# Substitutions in a minibinder against Enterocin A immunity protein

The binder covered a surface of the Streptococcus Enterocin A immunity protein made of a helical face and the short strand near the protein's C terminus. It was a 76-residue minibinder with a helix and a β-sheet. All structures and binding outcomes here were computational predictions, and none was measured.

Target sequence: MSALKWFSGGKNRKKEAVRILDLLIASHAQGYNQSQHFIKVLHQYQDELQSNGTSVPLIISRINVELASVLKEGKITVTPQESDYLKQLRAVSNIRYGY

Starting binder: SIEYMTWKDLDKFIDRQSKEYPDGIEMKTGEDPEDPGSLMTIVMLWKKKDGKTYRLNLRVVKEGNLLRVTITPSVN

Predicted structure:
């Protein structure tokens, strides 16, 4: 189906990604094993999303890739809830239209 | 072909390829079990009047401070 696929996409994806980042920041900041580096990176990505008006899906995909690296390199521990938030953020970055 | 890009370069590359708006696009973030080490894959396709589907597949791997982007066009 060659749909008129409205990007509810750009604006809606941005809003959802920002919301998930808020939840991650709040959850991680309250934890016993918090990483200030992780929190700083999450804030930086959130700011970038809110100021950027182009290629929103690609920006979110980049954020997901870079967050995986940040967690691995920093050996940062996340809770099961935070792991679920990261899974949700990944889902926001995946695109499938017109297939 | 293989191109070495920053994330900004990749964004610009996709914008250039998308001047003719694709009929389909798929982007998957994360390691692909069939291609360990990949960061993401992007496929754009165009269904043209000749009845053929033109695809551009991008496979992105981190290499140092750059991305190694393998670009594979196909027609079927």
């Amino acid at each position: 189906m060659s749909a008129l696929k409205w990007f509810s996409g750009g604006k809606n994806r941005k809003k959802e990604a920002v919301r998930i980042l808020d939840l991650l920041i709040a959850s991680h900041a309250q934890g016993y094993n918090q990483s200030q580096h992780f929190i700083k990176v999450l804030h930086q990505y959130q700011d970038e999303l809110q100021s950027n008006g182009t290629s929103v899906p690609l920006i979110i995909s980049r954020i997901n890739v870079e967050l995986a690296s940040v967690l691995k390199e920093g050996k940062i521990t996340v809770t099961p809830q935070e792991s679920d938030y990261l899974k949700q953020l990944r889902a926001v970055s995946n695109i499938r239209y017109g297939y | 072909s293989i191109e070495y890009m920053t994330w900004k370069d990749l964004d610009k590359f996709i914008d250039r390829q998308s001047k003719e708006y694709p009929d389909g696009i798929e982007m998957k973030t994360g390691e692909d079990p069939e291609d360990p080490g990949s960061l993401m894959t992007i496929v754009m396709l165009w269904k043209k009047k000749d009845g053929k589907t033109y695809r551009l597949n991008l496979r992105v791997v981190k290499e140092g401070n750059l991305l190694r982007v393998t670009i594979t066009p196909s027609v079927n």

Each variant was built on the running best, initially the starting binder, and compared with it.

## Helix 1 and strand 2

W7Y changed a helix 1 tryptophan that lay against target L58, R62 and V65. The variant was predicted to bind more loosely than the running best. It had no reliably modelled pose, but tyrosine's smaller ring may have covered this patch less well.

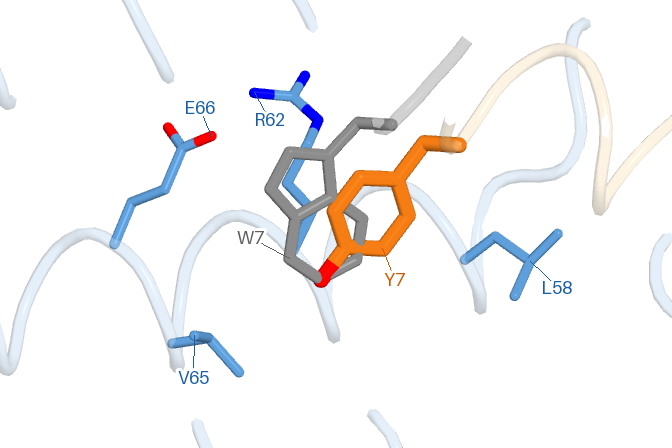
W7Y near target L58, R62, V65 and E66, with the old side chain gray, the new one orange and target residues blue. Throughout, dashed lines are the polar contacts of just the one model drawn; a bond that most other predictions lack is treated as absent in the text.

W7Y+D11N+Y21M paired the same substitution with changes to D11, which hydrogen-bonded to target S55 and touched L58, and Y21, a loop residue without stable contact. Against the running best, the set was predicted to leave a far poorer binder. Its placement was uncertain. The larger drop suggested a cost beyond W7Y, though not which addition caused it.

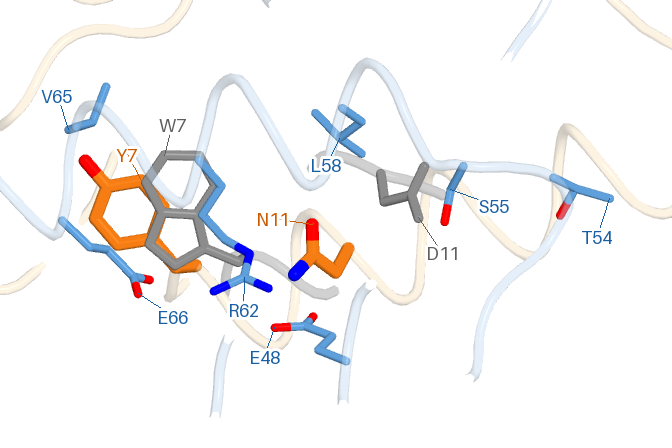
W7Y+D11N, with target residues including S55, L58, R62 and V65.

I25N altered a strand 2 residue that paired backbones with target Y97 and rested against it. Recognition of the target was expected to deteriorate. No dependable pose emerged. Asparagine can make the same backbone bond, so the loss of a nonpolar, strand-favoring side chain was the likelier cause.

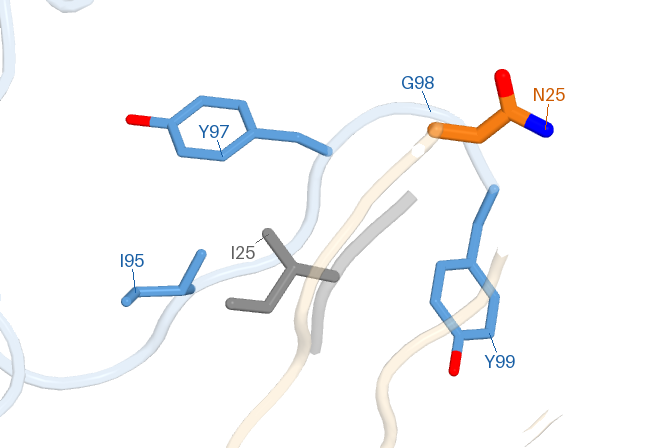
I25N laid onto the earlier pose, near target I95, Y97, G98 and Y99.

## Strand 3 and helix 1

L45A shortened a strand 3 leucine that touched target Y99. Predicted binding was on par with the running best. Alanine still reached Y99. Elsewhere, binder D15 gained a salt bridge to target K5, binder D23 paired backbones with Y99, and binder I25 met target I95, all without evident benefit.

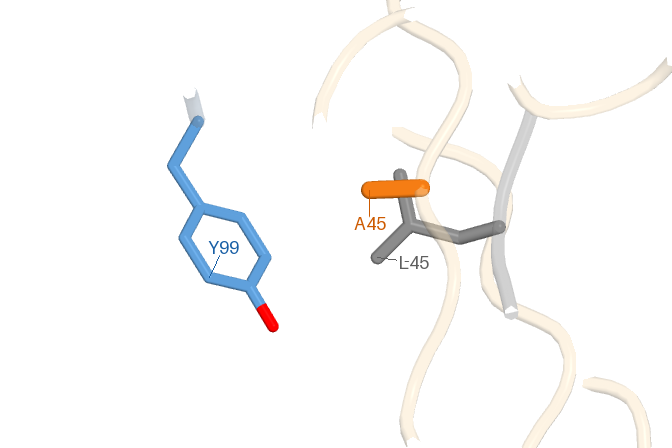
L45A beside target Y99.

L45M put a flexible side chain at that same Y99 contact. It was predicted to leave binding essentially unchanged. Methionine also touched Y99, suggesting that this position accepted nonpolar residues of quite different sizes.

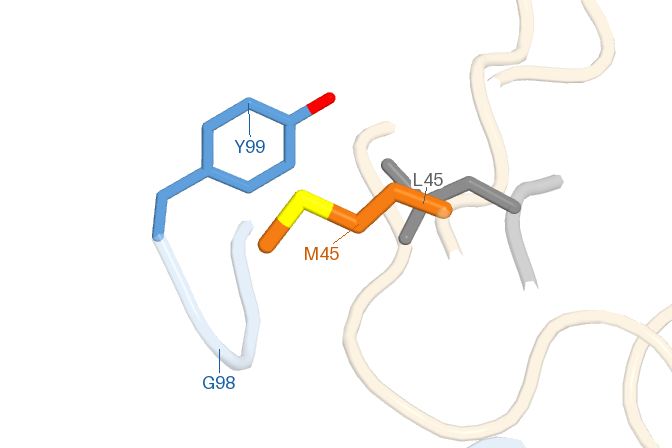
L45M near target G98 and Y99.

R16K exchanged a helix 1 arginine that had no lasting target contact. Recognition was expected to continue much as before. Lysine kept the charge and likewise stayed clear of the target, which probably explained the indifference.

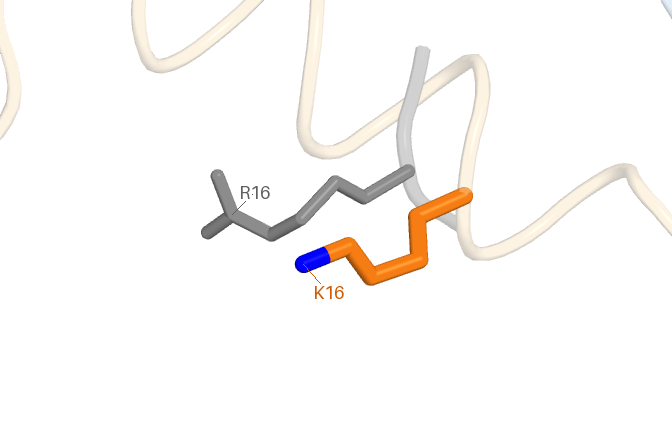
R16K, with no target residue close enough to be drawn.

## The sheet and the target's helical face

K62L replaced a strand 4 lysine that only grazed target S69. Predicted binding was far tighter, and the variant became the running best. Leucine settled against target V65 and E66, plausibly giving the valine a nonpolar partner without the cost of burying a charge. Binder D23 also gained backbone pairing, a further hydrogen bond and packing with target Y99. Binder E26 lost contact with Y99, while binder T29 lost its packing against target S61 and its bond to S93.

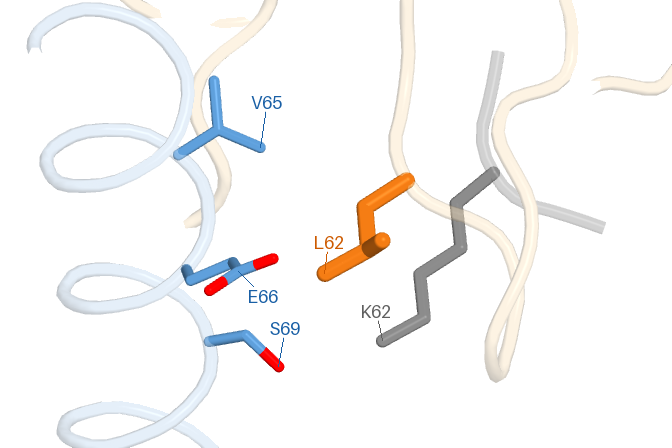
K62L near target V65, E66 and S69.

G24A+L39I+L62I changed a glycine skimming target Y97 and G98, a leucine contacting target N64, V65, A68 and R90, and the new leucine against V65 and E66. Together they were predicted to make a far poorer binder. The pose shifted. A24 met target G98 and Y99, but I39 retained only V65 and I62 scarcely reached it. Binder W7 lost its contacts with target V65 and E66, and binder D23 its backbone pairing. Isoleucine's early branching may have fitted this face badly, though no substitution was isolated.

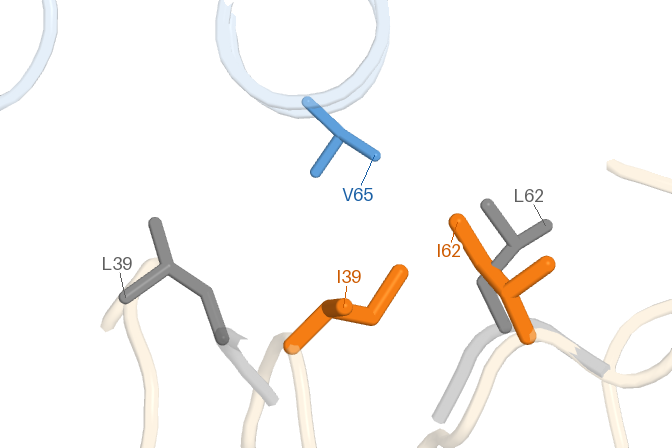
L39I+L62I near target V65, with the old binder laid onto the new pose.

E31P placed proline in strand 2, where glutamate had no stable target contact. Recognition was expected to deteriorate sharply. Proline made no contact either, but the pose moved, breaking hydrogen bonds from binder W7 to target E66 and from binder D23 to target Y99. Nothing touching position 31 explained the shift.

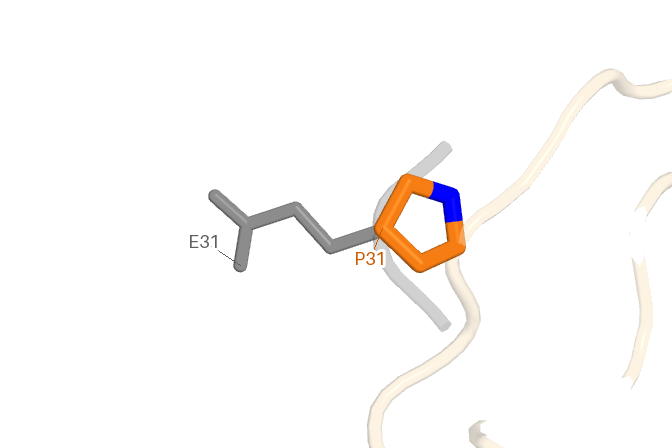
E31P, with no target residue near enough to show.

## Helix 1 near target S55, and strand 2

D11S+I25M+K28S changed an aspartate now touching only target L58, the isoleucine against target W6 and Y97, and a lysine against target N94. The variant was predicted to bind far more loosely. It could not be placed reliably. As with I25N, losing isoleucine may have unsettled the strand pairing, but either serine could also have contributed.

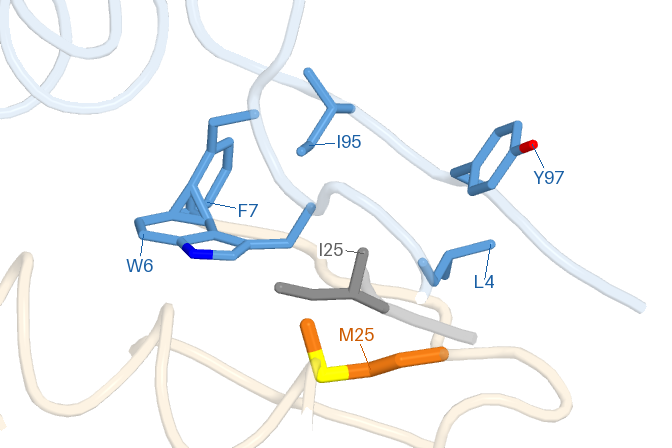
I25M laid onto the earlier pose, with target residues including W6, I95 and Y97.

D11E lengthened that aspartate beside target L58 by one methylene. It was predicted to give a better binder and was carried forward. Glutamate kept the L58 contact and hydrogen-bonded to target S55, as aspartate had in the starting design. With charge unchanged, extra reach was the likely advantage.

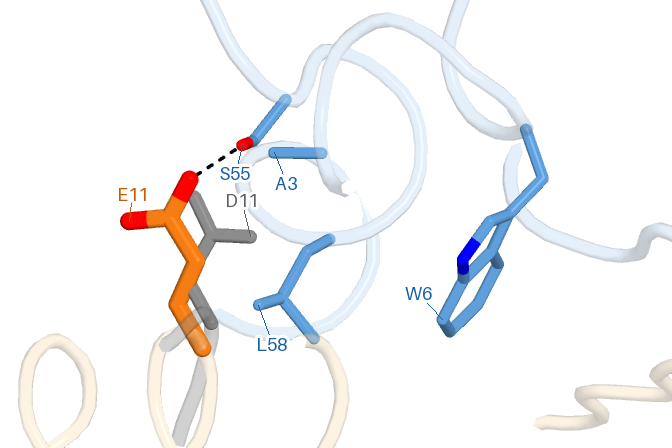
D11E near target A3, W6, S55 and L58.

E31P was then tried on the design carrying E11, where E31 still lacked a steady contact. Recognition was expected to stay about the same. Proline again made no contact, so its earlier penalty seemed to depend on the background or on uncertainty in the modelled pose.

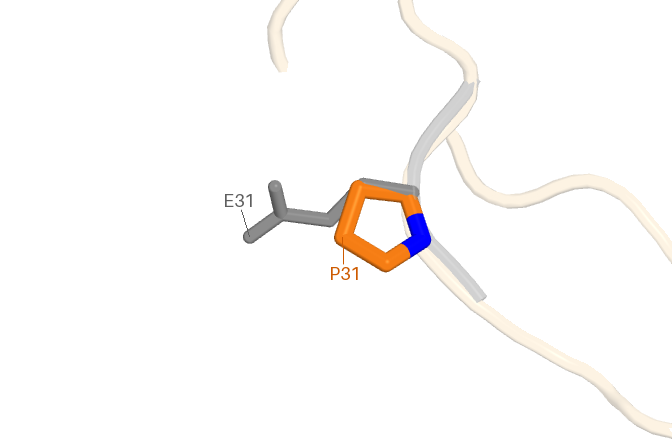
E31P, with no target residue within drawing range.

E11Y+G30E+D35N replaced the glutamate at target S55 and L58, a glycine brushing target R90, and a loop aspartate salt-bridged to target K72. Predicted binding was tighter, and all three entered the running best. Y11 lay against target F7, S55 and L58, E30 had no stable contact, and N35 only grazed K72. Binder T29 gained contact with R90 and a hydrogen bond to target S93. A broad ring on a largely nonpolar patch was a plausible explanation, but tyrosine was never tested alone.

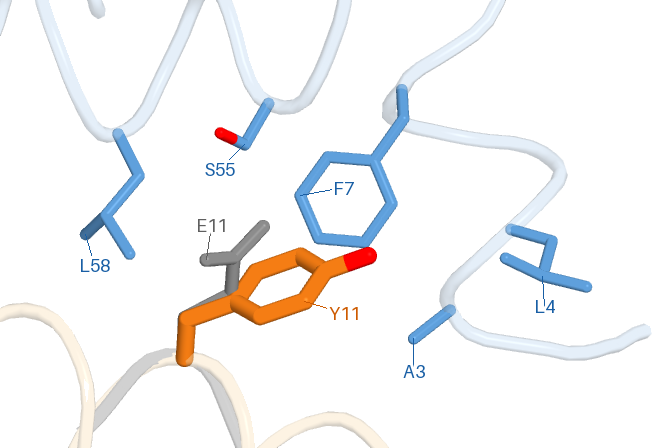
E11Y near target A3, L4, F7, S55 and L58.

## The loop near target K72, and strand 3

S38M enlarged a loop serine that lightly touched target A68 and K72. It was predicted to leave binding about unchanged. Methionine rested on target S69 and K72, and new hydrogen bonds joined binder D15, S18 and N35 to target A3, M1 and K72, respectively. These contacts may have been too exposed to add much.

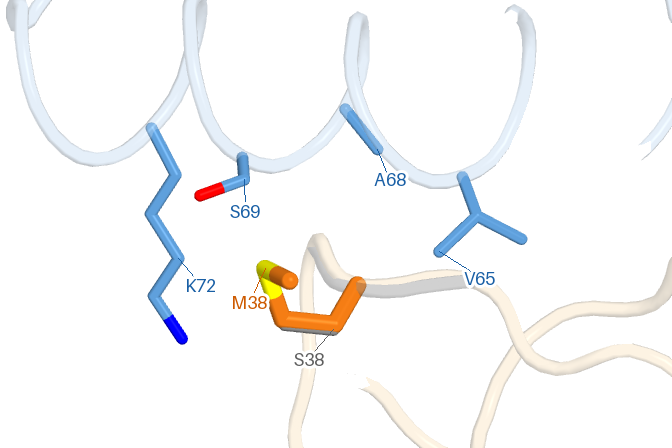
S38M near target V65, A68, S69 and K72.

M40I altered a strand 3 methionine that had started against target L58 and S61 but now only skimmed V65. Recognition was expected to remain similar. Isoleucine was equally marginal, suggesting that the position contributed little in this pose.

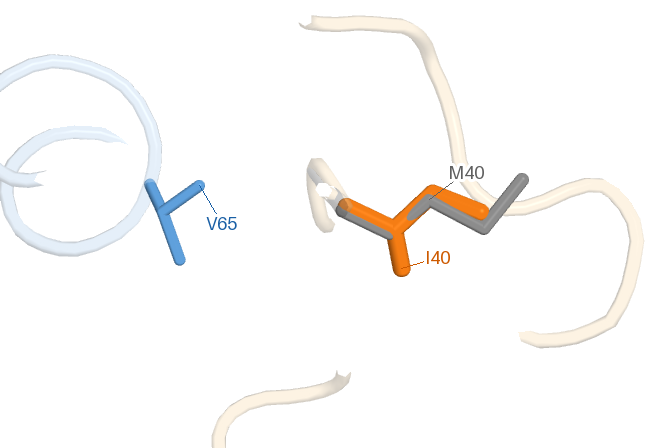
M40I beside target V65.

G37Y added a ring to a loop glycine in slight contact with target A68 and K72. Predicted binding was looser. Tyrosine lay against K72, but the hydrogen bond from binder P36's backbone to that lysine disappeared. Glycine may have allowed the loop shape that this bond needed.

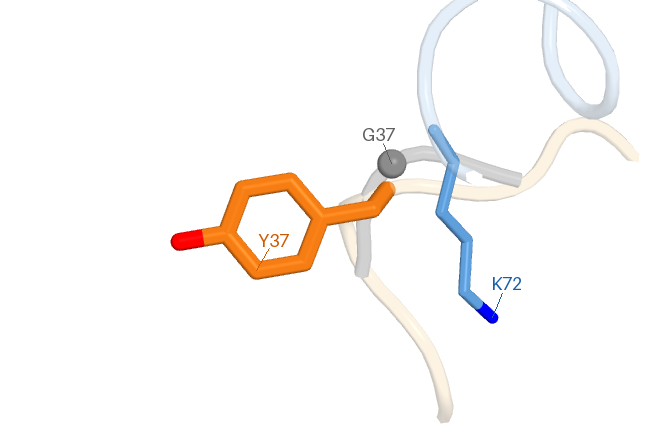
G37Y beside target K72.

## The target's N terminus and the paired strands

L10A+P22T+E31R changed residues that only brushed target L58, M1 and R90, respectively. The combination was predicted to leave a poorer binder. A10 lost contact, T22 grazed target W6, and R31 brought positive charge near R90. Despite some new contacts elsewhere, binder W7 lost target L58 and binder Y11 lost its packing on target F7 and S55. Charge repulsion or a less well-seated helix could have been responsible.

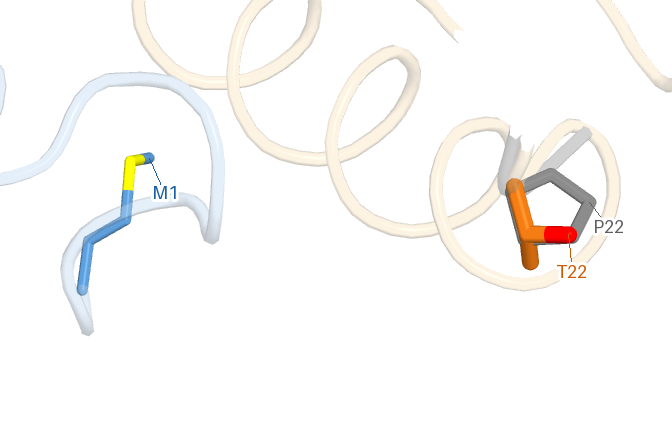
P22T near target M1.

S18K replaced a helix 1 serine that nestled against target S2 and A3 and hydrogen-bonded to A3's backbone. Recognition was expected to worsen. Lysine contacted target W6 instead. Binder Y11 gained a bond to target L58's backbone but left F7 and S55, and binder W7 again lost L58. The long side chain probably could not reproduce serine's close fit.

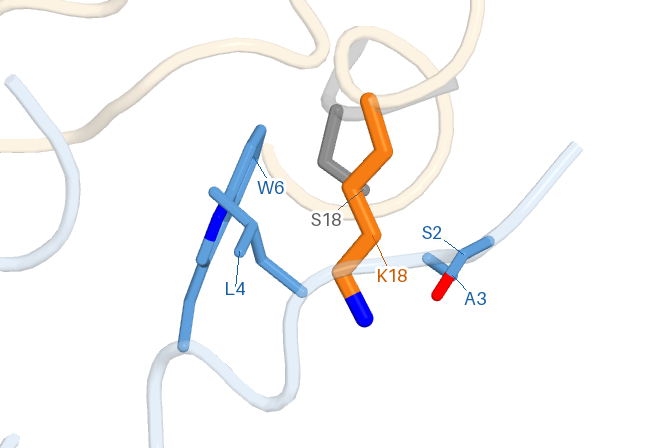
S18K near target S2, A3, L4 and W6.

I14T+E26L+L39A changed an isoleucine grazing target A3, the glutamate salt-bridged to target R96, and the leucine against target N64, V65, A68 and R90. Predicted binding was far looser, and no trustworthy pose was found. Removing both a charge pair and a broad nonpolar contact was a likely cause, although individual costs could not be separated.

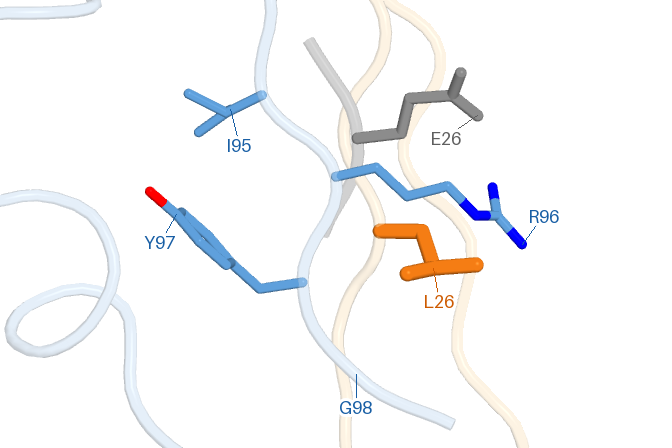
E26L laid onto the earlier pose, near target I95, R96, Y97 and G98.

## What the target wants from a binder

The best design carried D11Y+G30E+D35N+K62L relative to the start. It was predicted to bind far better, with a confidently modelled interface.

Final binder: SIEYMTWKDLYKFIDRQSKEYPDGIEMKTEEDPENPGSLMTIVMLWKKKDGKTYRLNLRVVLEGNLLRVTITPSVN

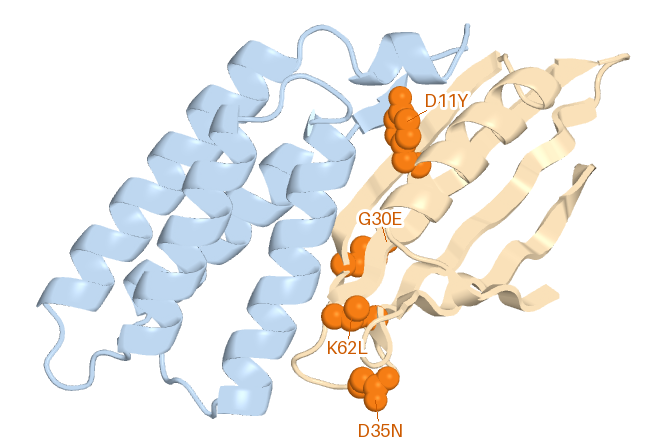
The final complex, with the target pale blue, the binder pale orange and side chains differing from the start as orange spheres.

The predictions favored a binder that extended the target's C-terminal strand and covered the neighboring helical face. Binder D23, I25 and M27 paired backbones with target Y99, Y97 and I95, with nonpolar side chains at 25 and 27. Alongside, binder E26 supplied a negative charge for target R96, binder T29 hydrogen-bonded to target S61 and S93, and binder W46 and K48 bonded to the backbone of Y99.

On the helical face, the models favored tryptophan at binder position 7 and leucines at 39 and 62, all meeting target V65. Leucine at 62 gave the largest predicted gain. Position 11 suited a longer side chain reaching target S55 and L58, while the small residues S18 and G37 appeared worth keeping.

The predictions argued against a smaller ring at binder position 7, a polar residue at 25 and bulk at 18 or 37. Less certainly, because they were tried only in combinations, they disfavored isoleucine at 39 and 62, loss of the R96 salt bridge, and positive charge near target R90. Positions 16, 38, 40 and 45 tolerated the substitutions tried, and additional contacts alone did not ensure better predicted binding.